The target is the thiosulfate sulfurtransferase GlpE from Alteromonadaceae.

Target sequence: MTQFQHIDVEQTKKMVETQTAVVVDIRDEASFCAGHIPGSLHFHNRSMQDFLQEYDEDMPLIVTCYHGISSQPAAQYFTEQGYTTVYSMDGGFTHWQTMYPEMVAQGE

Starting binder sequence: MLEEFKEKFNKLLEEMYKIEDIEEAKRKFKEKFREIKKEFEEDFKKEGLDMSRVTGQLFMMQVMEGKVKNDELFDSLVEGFFEVMKEQ

The two are predicted to dock like this:
């Protein structure tokens, strides 16, 4: 059985800058709009079936929440849906914002 | 058995969102979830099911179906779940 992997904010930054993975932010809409990693896909209250039709299963995903806690069961869920490379970002957006405050987008 | 576990867990999660104080909600969630864990853990072992994995899936289905928000309370409840599952 395929399982998700852990990734830290430093490695996430590298993968975002090289476009080798896409960040999936699972926080509620207010939190996402207040600040998120640039280029993040917002996945909250969305159909997984629609997501699967839109985004290829071979696309590497980095799942992000507030603190890196709820992103773990979320990453496992994406893996079980067929995504072959899925990470949960340790420390979540809170740690990202602390480390890279100038790399934060706002809005939808 | 699995349907009964899911029903009790989902009801517990719903009740926690009625509590305004996040720390009180986490404390009460852990107390009640320990009772649920004790009630079902032998059945899970007997059927070869992983309670941690099933429960994680239930958390995520509630968010994805729009029944709860993935907010600070949600993270605290998931953390409480992890803490209970680490107890002996």
């Amino acid at each position: 059985m395929t399982q998700f992997q852990h990734i830290d904010v430093e490695q996430t930054k590298k993968m975002v800058e090289t476009q080798t993975a896409v960040v999936v932010d699972i926080r509620d809409e207010a939190s996402f709009c207040a600040g998120h990693i640039p280029g993040s896909l917002h996945f909250h209250n969305r159909s997984m079936q629609d997501f699967l039709q839109e985004y290829d299963e071979d696309m590497p995903l980095i799942v992000t929440c507030y603190h890196g806690i709820s992103s773990q069961p979320a990453a496992q869920y994406f893996t079980e849906q067929g995504y072959t490379t899925v990470y949960s970002m340790d420390g979540g957006f809170t740690h990202w914002q602390t480390m890279y405050p100038e790399m934060v987008a706002q809005g939808e | 058995m699995l349907e009964e576990f899911k029903e009790k867990f989902n009801k517990l999660l719903e009740e926690m969102y009625k509590i305004e104080d996040i720390e009180e909600a986490k404390r009460k969630f852990k107390e009640k979830f320990r009772e649920i864990k004790k009630e079902f853990e032998e059945d899970f072992k007997k059927e070869g099911l992983d309670m941690s994995r099933v429960t994680g899936q239930l958390f995520m289905m509630q968010v994805m179906e729009g029944k709860v928000k993935n907010d600070e309370l949600f993270d605290s409840l998931v953390e409480g779940f992890f803490e209970v599952m680490k107890e002996q």

All structures and binding changes described here are computed predictions, not experimental observations.

## Step 1: F82M

Does predicted binding survive the replacement F82M intact? Yes, it is about the same. In the binder's fourth helix, F82 rests against target I69 and Q72, while methionine keeps only Q72. The aromatic ring appears dispensable, and the starting design remains the parent, the best design so far.

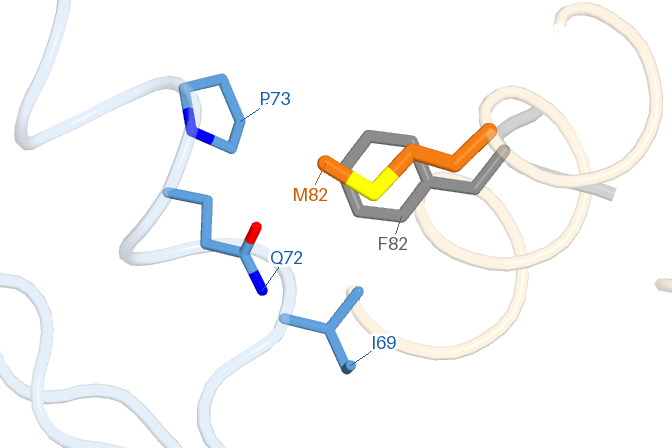
F82M beside target I69, Q72 and P73, with the old side chain gray, the new one orange and target residues blue. Only one of the repeated predictions is pictured each time, with dashes for its possible hydrogen bonds; the text counts only contacts that most of the models share.

## Step 2: E20K

Is E20K favourable or unfavourable for predicted binding? Neither; it looks neutral. This binder loop position makes no lasting target contact with either charge. Binder R53 loses its contact with target M1 at no apparent cost, and the parent stays.

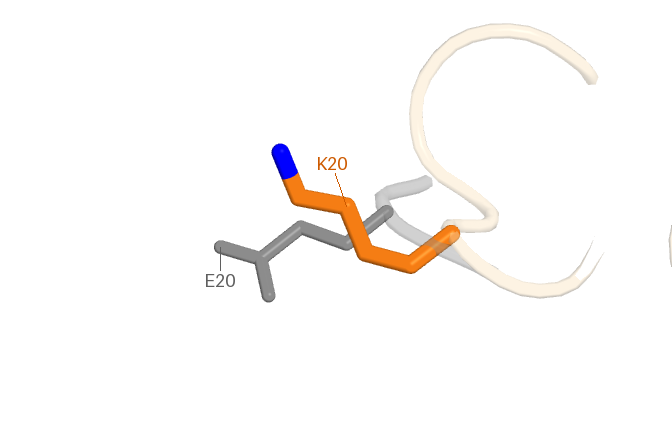
E20K, with no target residue near enough to be drawn.

## Step 3: F82Y

How does F82Y affect affinity for the target? No discernible effect is predicted. Tyrosine keeps target I69 and trades Q72 for P73. One ring contact seems to stand in for another, so F82 is retained.

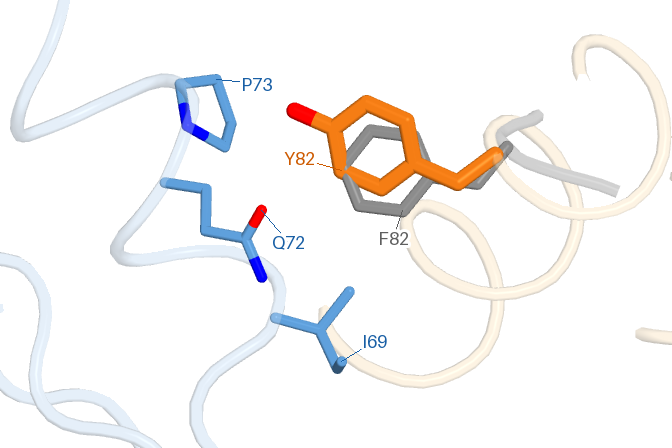
F82Y with target I69, Q72 and P73.

## Step 4: M64N

Does M64N help or hurt? Neither, in the prediction. M64, in the binder's third helix, lies against target F43 and Y77, whereas the shorter, polar asparagine only grazes them. New contacts may compensate, including hydrogen bonds from the backbone of binder G66 to target N45 and from binder D75 to the backbone of target S70. The parent is unchanged.

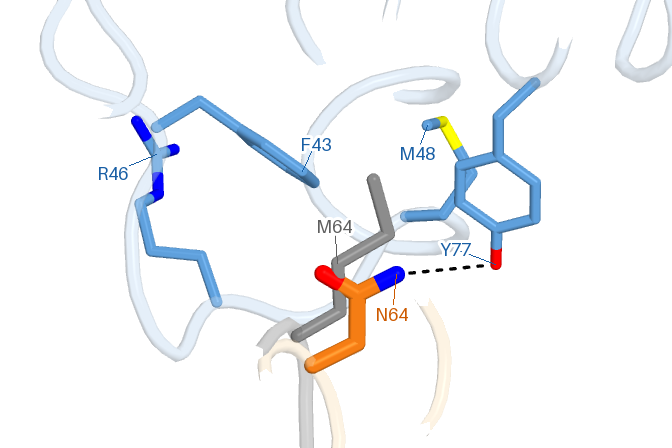
M64N with target F43, R46, M48 and Y77.

## Step 5: M64A/E72S

Would M64A/E72S make this a poorer binder? No, a better one is predicted, and it becomes the parent. Alanine keeps target F43, gives up Y77 and forms a backbone-to-backbone hydrogen bond with target R46. In the fourth helix, serine loses the glutamate's hydrogen bond to target H67.

Binder M60 and V63 now reach target F43, and M60 also meets target F78. Smaller side chains may let the third helix settle closer, though this step cannot separate the two replacements.

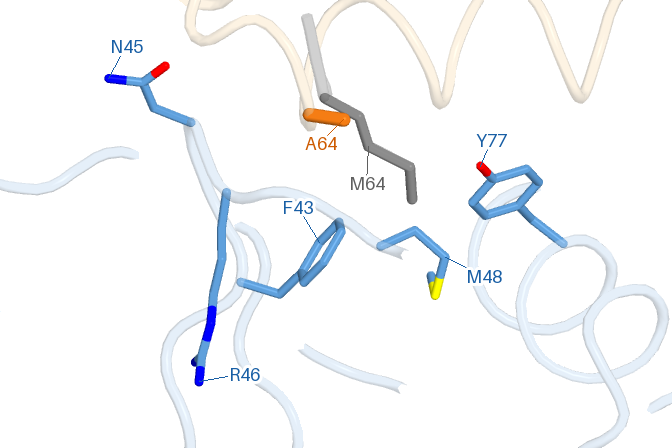
M64A with target F43, N45, R46, M48 and Y77.

## Step 6: Q57R

Does binding survive Q57R intact? No, it is predicted to weaken greatly. In the third helix, arginine turns a hydrogen bond with target E80 into a salt bridge and leans on target Y77. However, binder M60 and V63 both lose target F43, which may outweigh the attractive charge pair in this parent. Q57 stays.

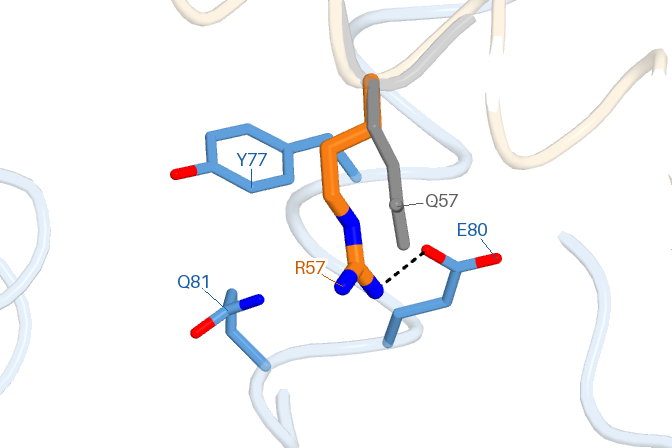
Q57R with target Y77, E80 and Q81.

## Step 7: S72E

Is S72E favourable or unfavourable? Strongly unfavourable, by prediction. Binder S72 only brushes target Y66 and H67, yet restoring glutamate leaves no reliable model of the complex. The starting design accommodates glutamate here, so the preference for serine may depend on the change at position 64. S72 is kept.

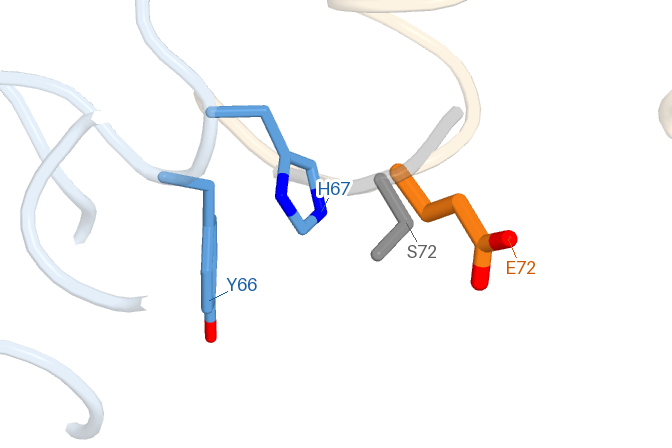
S72E with target Y66 and H67.

## Step 8: D71K

What does D71K do to affinity? Predicted affinity falls sharply, so D71 stays. This fourth-helix aspartate contacts target R27 and Y66 and hydrogen-bonds to target S31, despite the like charge of target D28 nearby. With lysine, the binder cannot be placed confidently. A long, positive side chain plausibly loses the S31 bond and sits badly beside R27.

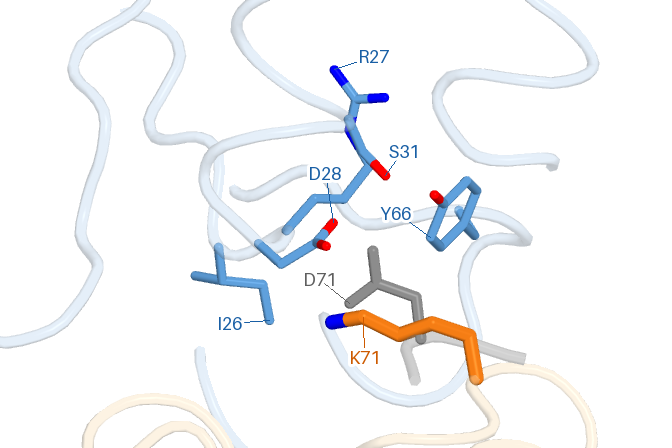
D71K with target I26, R27, D28, S31 and Y66.

## Step 9: G66V

Does G66V help or hurt? It hurts predicted binding badly and is dropped. Valine in this binder loop presses on target H44 and N45, which glycine only skims. Binder V63 and A64 then lose target F43, and V63 loses its backbone hydrogen bond to N45. The branched side chain probably props the third helix away from the target.

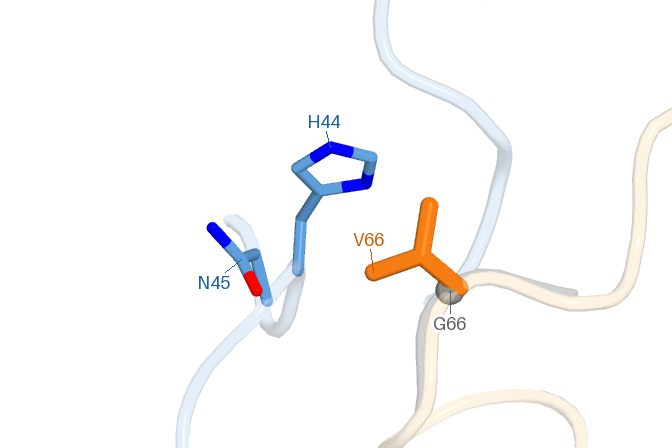
G66V with target H44 and N45.

## Step 10: A64E

Would the binder be poorer with A64E? No, it is predicted to be better, and this is the new parent. Glutamate keeps the contact with target F43 and the backbone bond to R46, and extends to target S47, M48 and Y77. It also hydrogen-bonds to Y77 and the M48 backbone. The likely advantage is a stem long enough to pack, ending in a carboxylate that finds polar partners.

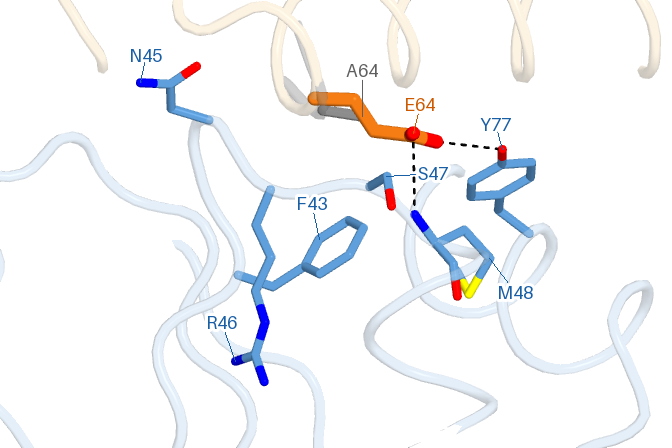
A64E with target F43, N45, R46, S47, M48 and Y77.

## Step 11: V63I/V78A

Does binding survive V63I/V78A intact? No, it weakens in the prediction. Isoleucine in the third helix adds contacts with target I26 and H44, while alanine in the fourth gives up target P73. Binder M60 also loses P73, and binder E64 packs less fully. Either crowding at 63 or a gap at 78 could be responsible, and both valines remain.

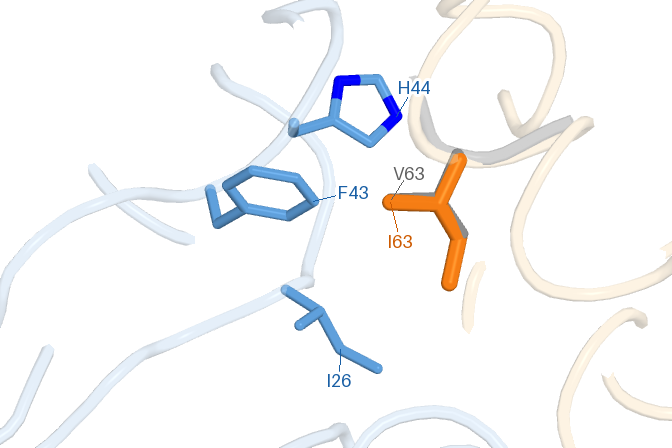
V63I with target I26, F43 and H44.

## Step 12: M61F/E64Y

Is M61F/E64Y favourable or unfavourable? It is predicted to be very unfavourable and is not kept. Binder M61 and E64 both touch target Y77, and with rings at these positions no dependable complex emerges. Excess bulk or the loss of E64's hydrogen bonds could explain this, but neither replacement is tested alone.

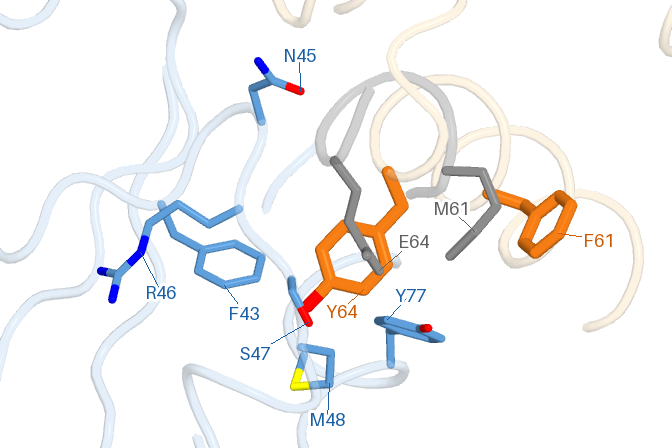
M61F/E64Y with target F43, N45, R46, S47, M48 and Y77.

## Step 13: R53V/D75E

How does R53V/D75E affect affinity? Predicted affinity decreases, so the parent stands. Valine in the third helix scarcely reaches target E80, which arginine lies against. Glutamate in the fourth preserves the aspartate's hydrogen bonds to target H67 and S70 and adds contact with Y66. Binder M60 and V63 lose target F43, and binder Q57 loses target Y77, suggesting a shift that either replacement could cause.

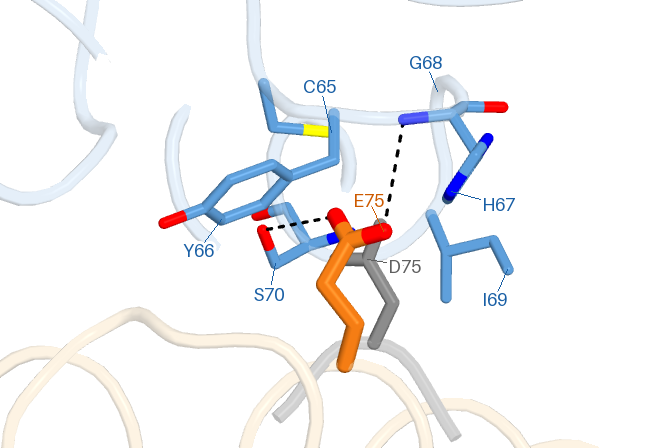
D75E with target C65, Y66, H67, G68, I69 and S70.

## Step 14: F81W

Does F81W help or hurt? It helps predicted binding and is carried forward. F81, in the binder's fourth helix, has no persistent target contact, but tryptophan reaches target P73. Its larger ring probably covers more of the proline's nonpolar surface, and no other contact is lost.

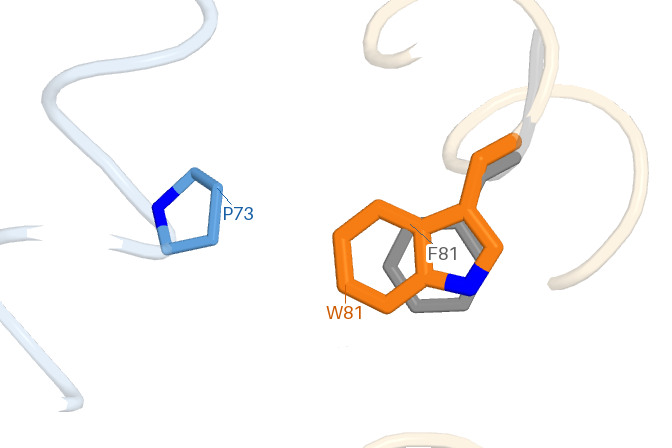
F81W with target P73.

## Step 15: F82W

Would F82W make this a poorer binder? Yes, a poorer one is predicted, so F82 stays. Tryptophan keeps target I69 and Q72 and adds P73, so the contacts do not explain the decline. Methionine and tyrosine are tolerated in the starting design; tryptophan may be too bulky here, especially beside binder W81.

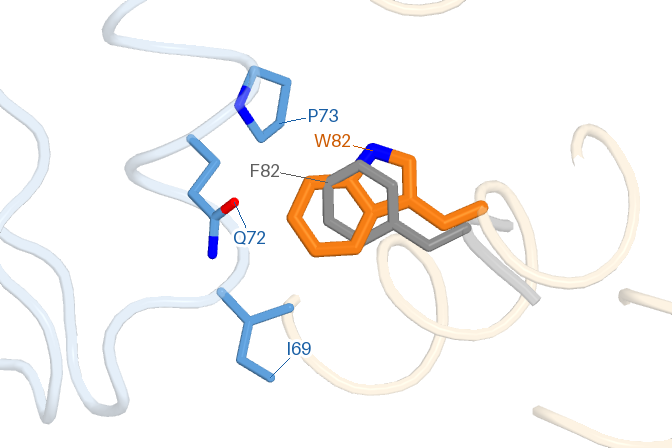
F82W with target I69, Q72 and P73.

## Step 16: E20K/Q57R

Does binding survive E20K/Q57R intact? Yes, it is predicted to be about the same, and the parent is retained. Binder position 20 still makes no stable contact, while R57 keeps target Y77 and forms a salt bridge with E80. The heavy penalty of step 6 is absent, perhaps because the parent now carries E64 and W81, although a role for K20 cannot be excluded.

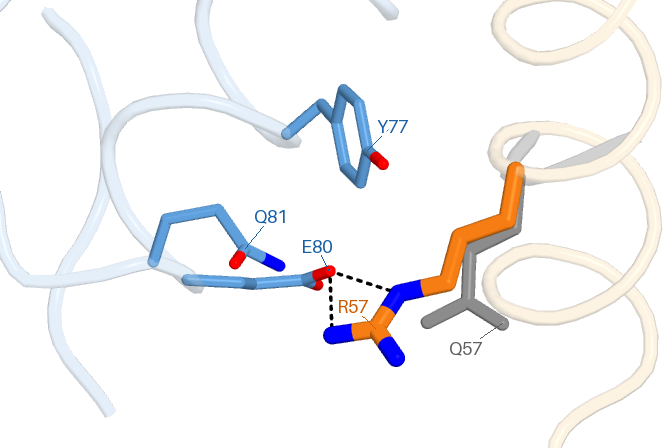
Q57R with target Y77, E80 and Q81.

## Step 17: R53D/M60F

Is R53D/M60F favourable or unfavourable? The prediction is strongly unfavourable, and the pair is discarded. Aspartate replaces a salt bridge to target E80 with a like-charge encounter. Phenylalanine, also in the third helix, gains target F43, M48 and F78 but loses P73, and binder E64 parts from target Y77. Repulsion and crowding may both contribute.

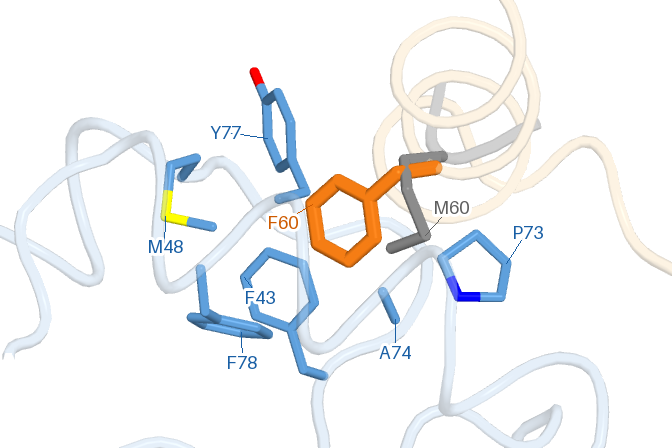
M60F with target F43, M48, P73, A74, Y77 and F78.

## What this target wants

The best design comes from step 14. It differs from the start by M64E/E72S/F81W and is predicted to bind far better.

Final sequence: MLEEFKEKFNKLLEEMYKIEDIEEAKRKFKEKFREIKKEFEEDFKKEGLDMSRVTGQLFMMQVEEGKVKNDSLFDSLVEGWFEVMKEQ

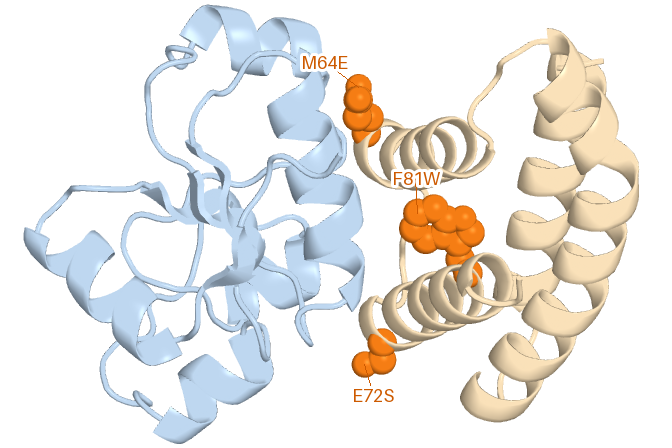
The whole final complex, with the target pale blue, the binder pale orange and the side chains that differ from the start as orange spheres.

In the binder's third helix, the predictions favor medium-sized nonpolar residues, M60 against target P73, A74 and Y77 and V63 against target F43. They favor glutamate at 64, which both packs and hydrogen-bonds, followed by a compact glycine at 66. Binder R53 and Q57 supply positive and polar partners for target E80.

In the fourth helix, they favor aspartate at 71, near target R27 and S31, and a small serine at 72. Binder D75 hydrogen-bonds to target H67 and S70. Binder F74, V78, W81 and F82 form a nonpolar face over target I69, S70, Q72 and P73, with tryptophan preferred at 81.

The predictions argue against valine at binder position 66, lysine at 71, a return to glutamate at 72 and tryptophan at 82. Arginine at 57 brings no gain and can be costly. V63I/V78A, M61F/E64Y, R53V/D75E and R53D/M60F are disfavored as pairs. An added contact is a poor guide by itself, since several disfavored designs gain one while loosening the third helix's hold on target F43 or Y77.